The surface we are looking at belongs to a colicin E3-like ribonuclease domain-containing protein from Bacillota. Our binder, a nanobody, covers a helical stretch with exposed hydrophobic side chains, part of the neighbouring strands, and loops rich in charged residues.

Here is the target: MEKSERNWREVPFKDYPVVEFLALHRTNHRWKKEWIHTDKKKRRYYHKDPLHGEVEVYDKNGYHIGVLTPQGDHHPTKGKVEGRTINI

And here is the starting nanobody: QLQLVESGGGLVQAGGSLRLSCTASGSYNRMGWFRQGPGKEREFVASIVWSDGATYYVDSVKGRFTISRDNAKNTLYLQMNSLKSEDTAVYYCAAFRVTPYTVSLHWGKGTRVTVSS

A model of the two together, with the target as the first chain:
Amino acid sequence: MEKSERNWREVPFKDYPVVEFLALHRTNHRWKKEWIHTDKKKRRYYHKDPLHGEVEVYDKNGYHIGVLTPQGDHHPTKGKVEGRTINI
Amino acid sequence: QLQLVESGGGLVQAGGSLRLSCTASGSYNRMGWFRQGPGKEREFVASIVWSDGATYYVDSVKGRFTISRDNAKNTLYLQMNSLKSEDTAVYYCAAFRVTPYTVSLHWGKGTRVTVSS
């Protein structure tokens, strides 16, 4: 599998491969300027990290649980940040 | 070791058909296909929710490609009809695993599809 050379900071979140694969849809909630997305059953919540071009992942209650690459891989160095939340 | 093994790639003329298969050794919530064309980033093609069979497609393949599964054989399929030169790519089987703490995709090694005009 080739390493991505794309500048994911500049790619719209809706065009991230993981967003398409999971069939995520936009909610009416935001983290700062980033729209929060969720799956059909609202099991997890996601938003773009605009600084790094990554995916922040939250549980159904809005507690942070991890970071994904735009292609959906588990982030090699970043993980759950205790106490980080979003309003949903 | 959990593995995803693709097969069914090959050379085909435009307008032709191919059927890809992917056999999984484990259990997953959602499986699907990505592809990577020459000089391009890997892109989503299709996915299927394993439990209920719901399917999703990128717009460029709708009506031409059909994703399906055989639960008994733990096997994912992609029927590709009306193939175009733009479909030339390495096709990767992908499997989505959910844990309480994160989600990730697991990948096969890929199978090459070449569509000649």
């Amino acid at each position: 599998m080739e390493k991505s050379e794309r500048n994911w900071r500049e790619v719209p979140f809706k065009d991230y491969p993981v967003v398409e694969f999971l069939a995520l849809h936009r909610t009416n909630h935001r983290w700062k300027k980033e729209w929060i997305h969720t799956d059909k059953k609202k099991r997890r919540y996601y938003h773009k990290d605009p600084l790094h071009g990554e995916v922040e992942v939250y549980d159904k209650n809005g507690y942070h649980i991890g970071v994904l690459t735009p292609q959906g891989d588990h982030h090699p160095t970043k993980g759950k940040v205790e106490g980080r939340t979003i309003n949903i | 070791q959990l593995q995803l093994v693709e097969s069914g790639g090959g050379l085909v003329q435009a307008g032709g058909s191919l059927r890809l298969s992917c056999t999984a050794s484990g259990s997953y919530n959602r499986m699907g296909w990505f592809r990577q064309g020459p000089g391009k980033e890997r892109e989503f093609v299709a996915s299927i929710v394993w439990s209920d069979g719901a399917t999703y497609y990128v717009d460029s393949v709708k009506g031409r490609f059909t994703i399906s599964r055989d639960n008994a054989k733990n096997t994912l399929y992609l029927q590709m009809n009306s193939l175009k030169s733009e479909d030339t790519a390495v096709y990767y089987c992908a499997a989505f695993r959910v844990t309480p703490y994160t989600v990730s995709l697991h990948w096969g090694k890929g199978t090459r599809v070449t569509v000649s005009s």

Nothing here was measured in a lab: every structure and every effect is a computed prediction. Residues are numbered sequentially along each chain, without an antibody scheme. Each mutant is built on the running best and compared with it, beginning with the starting nanobody.

## Mutant 1: position 30

The predicted verdict on valine in place of Arg30: binding is greatly improved. Arginine rests against the target's helical Phe21 and Leu22 and hydrogen bonds to the Phe21 backbone. Valine gives up that bond but still touches both residues, while a few contacts near the target's N-terminus disappear. A compact, uncharged side chain probably suits this greasy patch better. We carry Val30 forward.

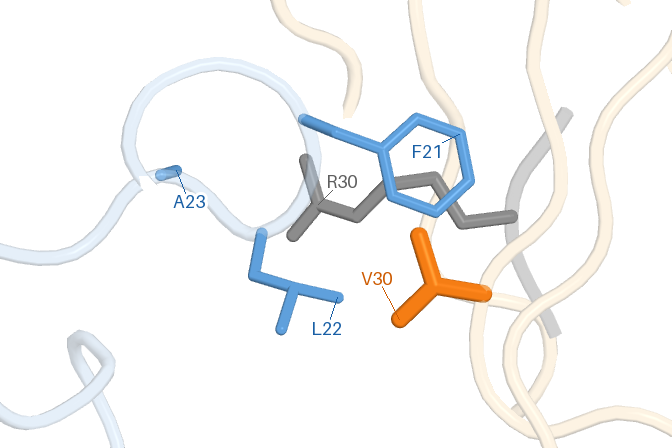
Valine in place of Arg30, with the old side chain gray, the new one orange, and target Phe21, Leu22 and Ala23 blue. Here and below, any dashes link polar atoms that lie close in one sampled model; the text follows the consensus of the predictions, so the two can differ.

## Mutant 2: positions 32, 98 and 102

Carrying methionine in place of Gly32, tyrosine in place of Val98 and histidine in place of Thr102, the binder is predicted to interact far more weakly than the running best. The original residues respectively graze target Phe21, lie against Arg44 and brush His74. The mutant cannot be placed reliably. All three edits add bulk, so crowding is plausible, but we cannot single one out.

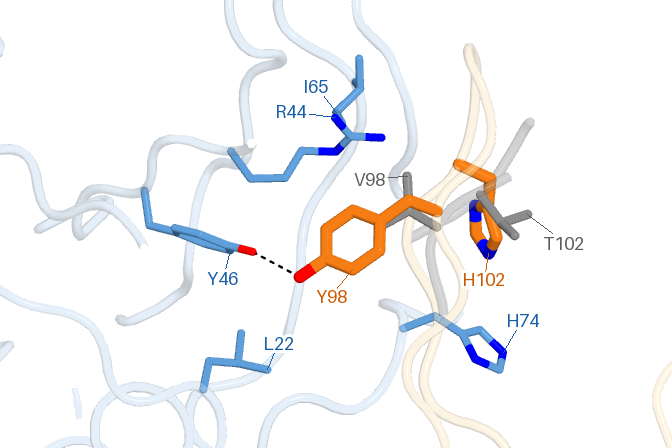
Tyrosine in place of Val98 and histidine in place of Thr102, with target Arg44, Tyr46 and His74.

## Mutant 3: position 103

Aspartate in place of Val103 is expected to make a looser binder than the running best. Valine covers Val57, Ile65, Gly66 and Leu68 on the target's strands. Aspartate leaves them for a salt bridge with target Arg44, which apparently cannot repay the lost hydrophobic packing.

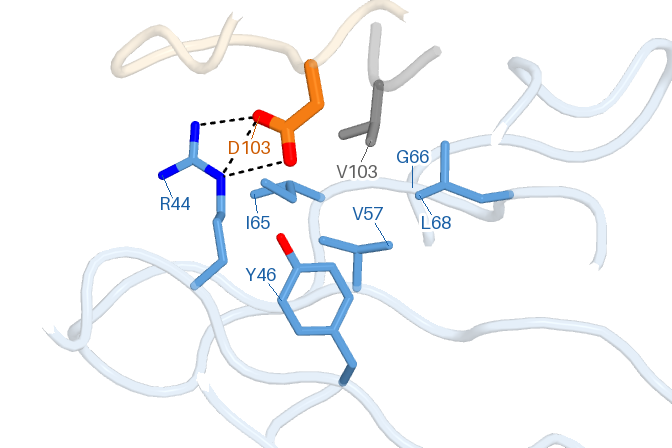
Aspartate in place of Val103, with target Arg44, Val57, Ile65 and Leu68.

## Mutant 4: position 30

Put leucine in place of Val30, and the modelled nanobody binds much less readily. Valine's fit against target Phe21 and Leu22 gives way to no dependable arrangement. Since leucine is also hydrophobic, shape seems to matter: it branches farther out than valine and may be less able to bend aside than the original arginine.

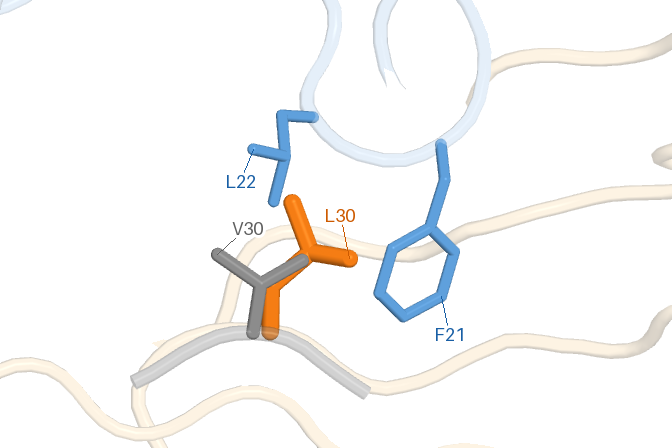
Leucine in place of Val30, with target Phe21 and Leu22.

## Mutant 5: position 47

Built into the running best, phenylalanine in place of Ser47 sharply loosens predicted binding. Serine touches target Phe21 and hydrogen bonds to its backbone, whereas the mutant's position on the target is uncertain. A phenyl ring cannot supply that bond and probably needs more room than is available.

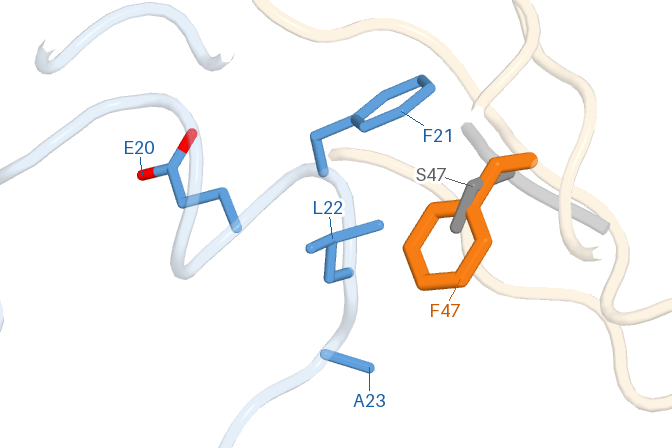
Phenylalanine in place of Ser47, with target Glu20 through Ala23.

## Mutant 6: positions 94, 96 and 103

Next come tryptophan in place of Ala94, tyrosine in place of Phe96 and phenylalanine in place of Val103. This mutant is computed to bind far more weakly than the running best. Beforehand, Ala94 meets target Phe21, Phe96 reaches target Leu22, Arg44, Tyr46 and Leu68, and Val103 covers the strands. Afterwards, no convincing complex forms. Together, the larger side chains may overfill the interface.

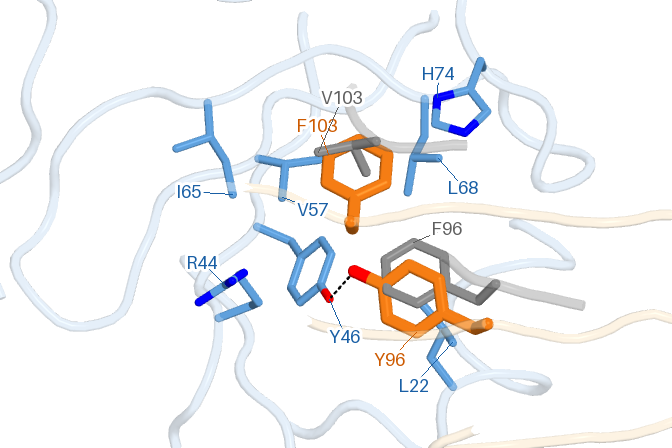
Phenylalanine in place of Val103 and tyrosine in place of Phe96, with target Leu22, Tyr46 and Leu68.

## Mutant 7: position 51

For tryptophan in place of Ser51, the computed verdict is worse binding. Serine only skims target Arg43. Tryptophan leans on target Lys41, and the binder's Glu41 gains contacts near the target's N-terminus. These gains do not explain the decline, and they remind us that more contact need not mean a better design.

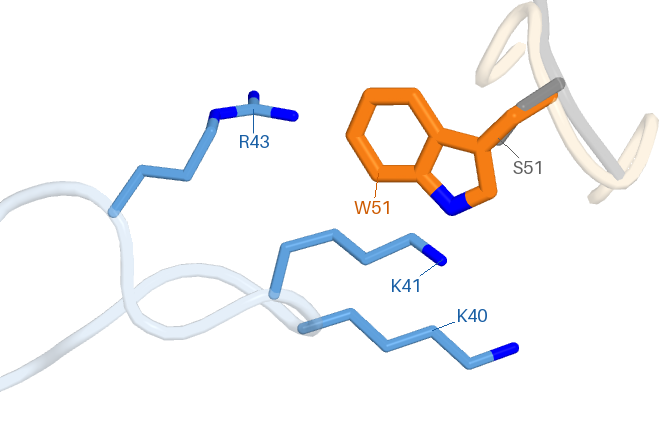
Tryptophan in place of Ser51, with the old binder laid onto the new pose beside target Lys40, Lys41 and Arg43.

## Mutant 8: position 105

With aspartate in place of Leu105, the predicted interaction is much weaker than that of the running best. Leucine lies against target Phe21 and Gly72, while the mutant finds no trustworthy placement. Burying a negative charge beside that aromatic ring is probably costly.

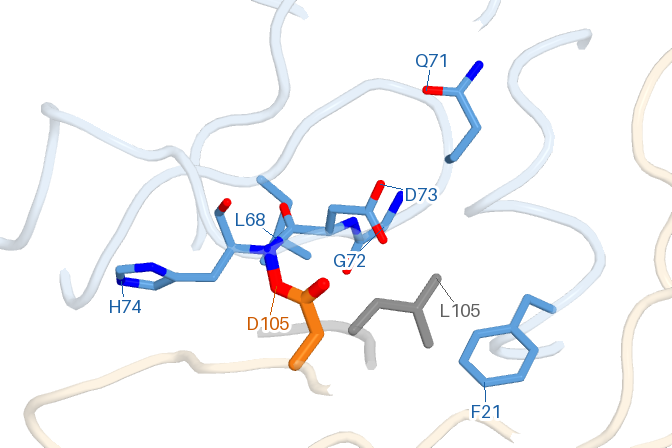
Aspartate in place of Leu105, with target Phe21, Gly72 and Asp73.

## Mutant 9: position 51

Glutamate in place of Ser51 is predicted to make the binder neither tighter nor looser. Both side chains only graze target Arg43, and no salt bridge appears. Having an opposite charge nearby is apparently not enough, and we keep serine.

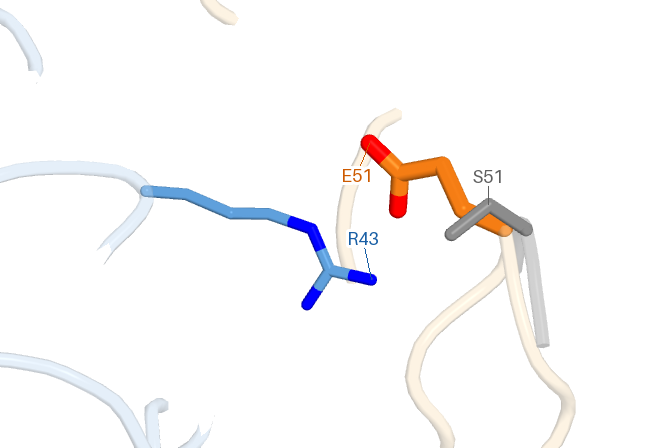
Glutamate in place of Ser51, with target Arg43.

## Mutant 10: positions 54, 104 and 105

Put serine in place of Ala54, glycine in place of Ser104 and threonine in place of Leu105, and the nanobody is expected to bind more readily. Position 54, previously without a steady partner, now brushes target Lys40. Position 104 still only skims target Leu68 and His74, and now Gly72 and Asp73 too.

Threonine keeps leucine's contact with target Phe21 and hydrogen bonds to the target's Gly72 backbone through both its own backbone and its side chain. Elsewhere, binder Phe96 gains target Phe21, while binder Val103 loses target Val57. Threonine's bonding is an attractive explanation, but no mutant isolates it. All three edits go forward.

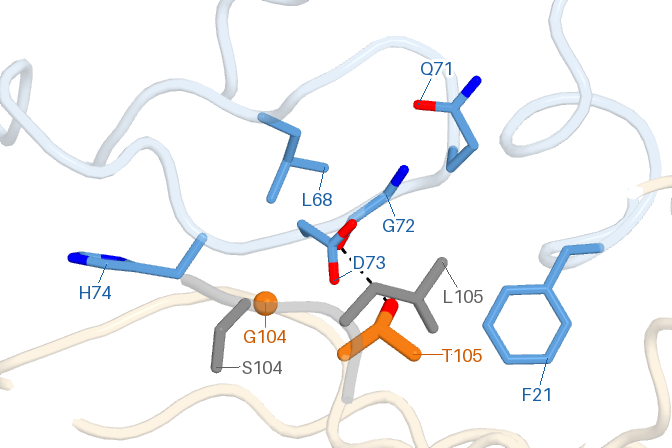
Threonine in place of Leu105 and glycine in place of Ser104, with target Phe21, Gly72 and His74.

## Mutant 11: position 54

Introduced into the running best, aspartate in place of Ser54 tightens modelled binding. A glancing contact with target Lys40 becomes a salt bridge. The binder's Asp52 loses its own bridge to that lysine, so the gain may reflect a better-placed partner for the same charge. We carry Asp54 forward.

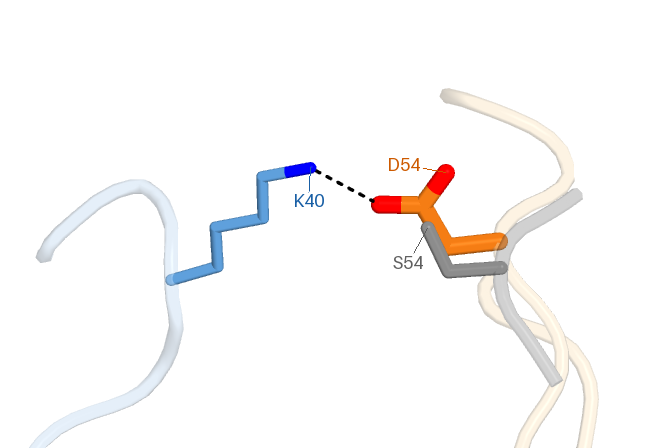
Aspartate in place of Ser54, with target Lys40.

## Mutant 12: positions 29, 32 and 104

Now consider tryptophan in place of Asn29, asparagine in place of Gly32 and leucine in place of Gly104. Predicted binding is far weaker than for the running best. The original residues lightly touch the target at Arg44, at Phe21 and around Gly72, respectively. The mutant has no reliable docking arrangement. Light contact may not mean spare room, though the edits cannot be separated.

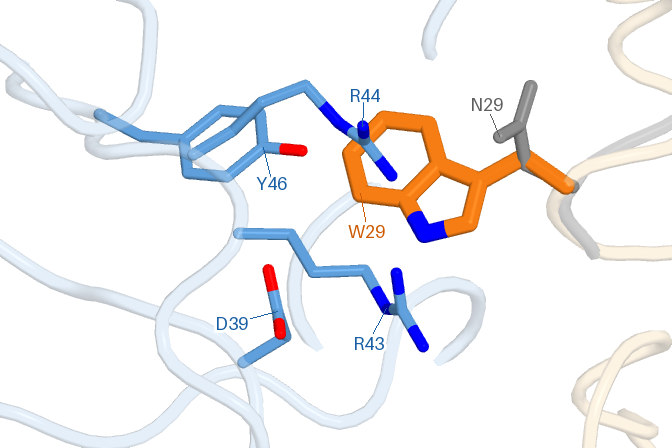
Tryptophan in place of Asn29, with the mutant laid onto the earlier design's pose beside target Asp39, Arg43, Arg44 and Tyr46.

## Mutant 13: position 94

The modelled verdict on tyrosine in place of Ala94: binding is much worse. Like alanine, tyrosine touches target Phe21, and it adds a hydrogen bond to that residue's backbone. But binder Val30 loses its packing there, and binder Ser47 its hydrogen bond. The large ring appears to disturb its neighbours' fit.

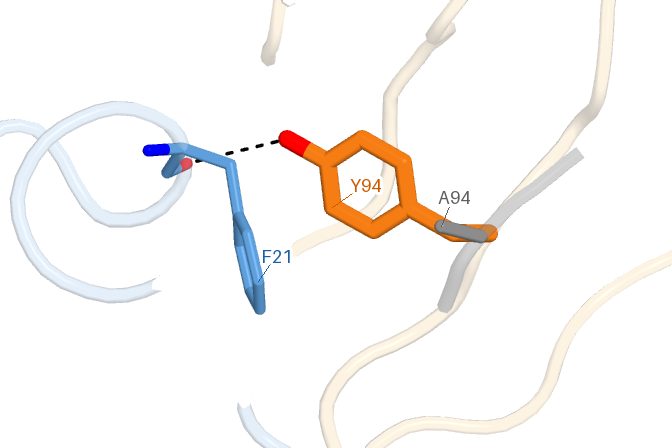
Tyrosine in place of Ala94, with target Phe21.

## Mutant 14: positions 30, 94 and 96

Carrying tryptophan in place of Val30, aspartate in place of Ala94 and methionine in place of Phe96, the binder has a far weaker computed interaction than the running best. All three original residues help enclose target Phe21, and without them no credible complex emerges. Added bulk, buried charge and a missing ring could each contribute.

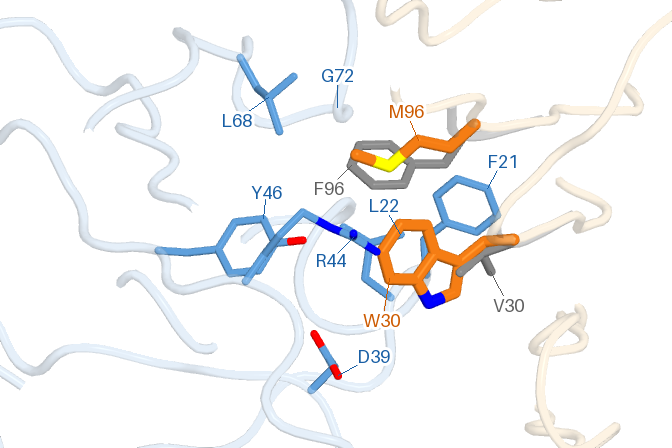
Methionine in place of Phe96 and tryptophan in place of Val30, with the mutant laid onto the earlier design's pose beside target Phe21, Leu22 and Leu68.

## Mutant 15: position 95

Arginine in place of Ala95 is expected to give a looser binder. Alanine grazes target Phe21, whereas arginine has no consistent target partner. Binder Ser51 loses a hydrogen bond to target Arg43, and binder Thr102 gains one to target His74. The effect may be indirect, since these contacts offer no clear cause.

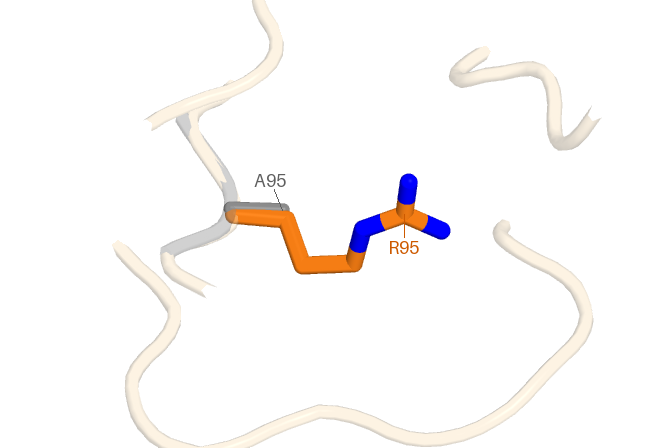
Arginine in place of Ala95, with no target residue close enough to be drawn.

## Mutant 16: positions 30, 31 and 105

Put leucine in place of Val30, tyrosine in place of Met31 and serine in place of Thr105, and the nanobody is predicted to bind far less readily. The original residues all meet target Phe21, Met31 only lightly, and Thr105 also bonds to target Gly72. The new placement is too uncertain to read. Leucine at 30 was already very damaging alone, so we learn little about the other edits.

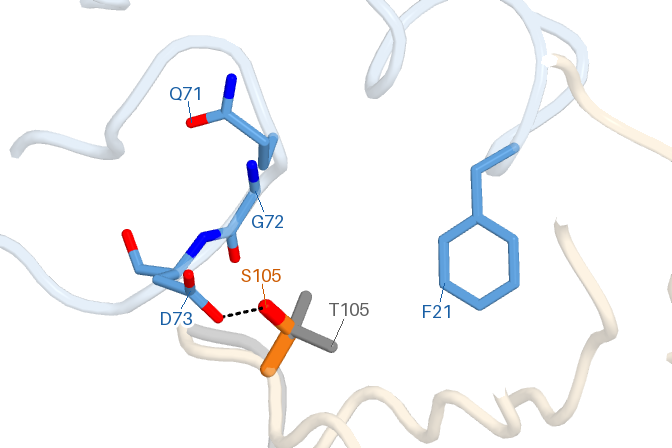
Serine in place of Thr105, with target Phe21 and Gly72.

## Mutant 17: position 98

Built into the running best, leucine in place of Val98 greatly loosens computed binding. Either side chain rests on target Arg44, so the local contact does not explain it. Elsewhere, some contacts appear, but binder Glu41, Ser51 and Val103 respectively lose a salt bridge to target Arg6, a hydrogen bond to Arg43 and packing against Gly66. The longer side chain may shift how the binder sits.

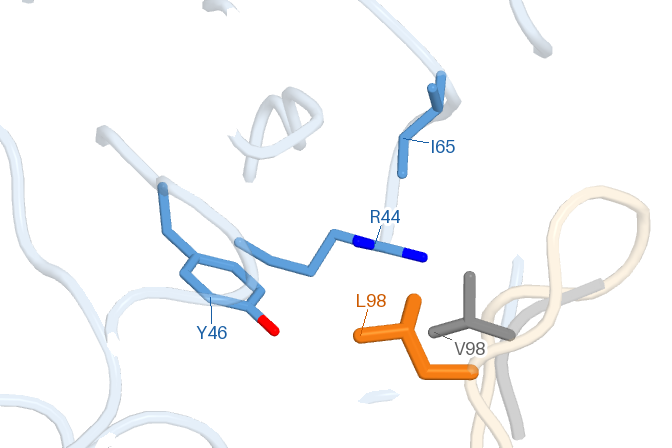
Leucine in place of Val98, with target Arg44, Tyr46 and Ile65.

## Mutant 18: position 96

Take isoleucine in place of Phe96. This mutant is expected to bind far more weakly than the running best. Phenylalanine spans target Phe21, Leu22 and Leu68. Isoleucine keeps the helix contacts but misses Leu68, and binder Thr105 loses its touch on target Phe21. The ring's reach seems to tie the helix and strand surfaces together.

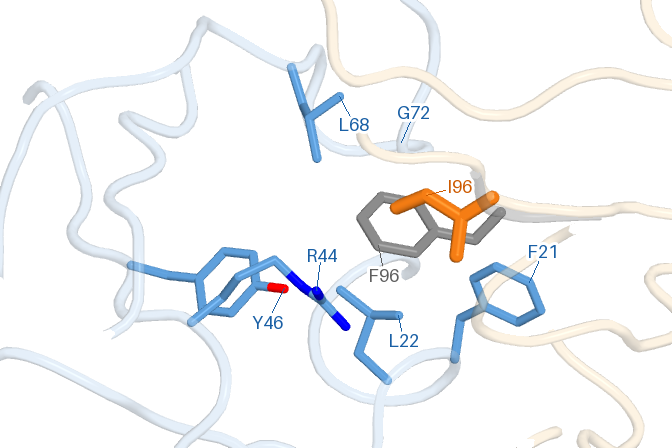
Isoleucine in place of Phe96, with target Phe21, Leu22 and Leu68.

## Mutant 19: positions 30, 96 and 103

For isoleucine in place of Val30, glutamine in place of Phe96 and glutamine in place of Val103, the predicted verdict is much worse binding. Position 30 keeps its partners, but 96 loses target Phe21 and Leu68, and 103 loses target Gly66. Polar amides probably cover this hydrophobic surface poorly, although no edit is isolated.

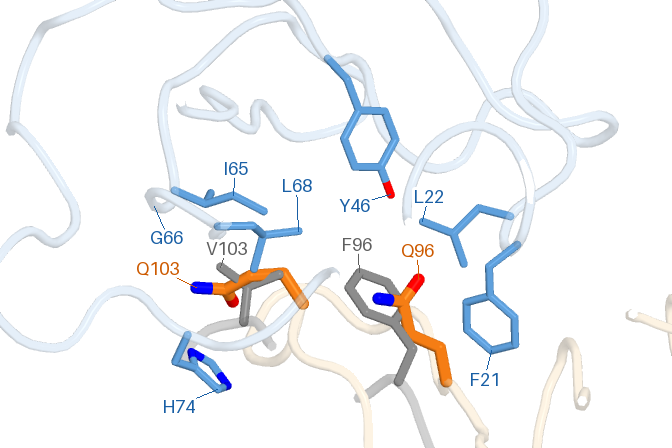
Glutamine in place of both Val103 and Phe96, with target Phe21, Leu22, Gly66 and Leu68.

## What this target wants

The overall best is mutant 11, which carries Val30, Asp54, Gly104 and Thr105 and is predicted to bind far better than the start.

Here is its sequence: QLQLVESGGGLVQAGGSLRLSCTASGSYNVMGWFRQGPGKEREFVASIVWSDGDTYYVDSVKGRFTISRDNAKNTLYLQMNSLKSEDTAVYYCAAFRVTPYTVGTHWGKGTRVTVSS

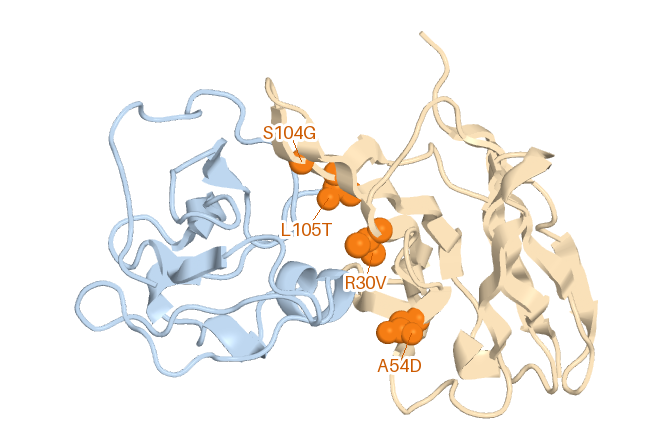
The whole final complex, with the target pale blue, the binder pale orange and side chains that differ from the start as orange spheres.

The predictions favor a close-fitting pocket around the target's Phe21, lined by binder Val30, Phe34, Phe44, Ser47, Ala94, Phe96 and Thr105. They prefer compact valine at 30, small residues at 47 and 94, and an aromatic ring at 96 that also reaches target Leu68. Valine suits both 98, against target Arg44, and 103, on the hydrophobic strands.

Among polar contacts, they favor aspartate at 54, facing target Lys40. The best design also hydrogen bonds to the target's backbone through Ser47 and Thr105, though threonine arrived together with Gly104 and an edit at 54. Binder Gln36, Glu41 and Trp107 meet target Glu2, Arg6 and Asp73, respectively, but were never varied.

The predictions argue against extra bulk around the pocket or at 51 and 98, aspartate at 103 or 105, and arginine at 95. Size deserves as much care as chemistry here: at 30 and 98, even the small step from valine to leucine sharply weakens predicted binding.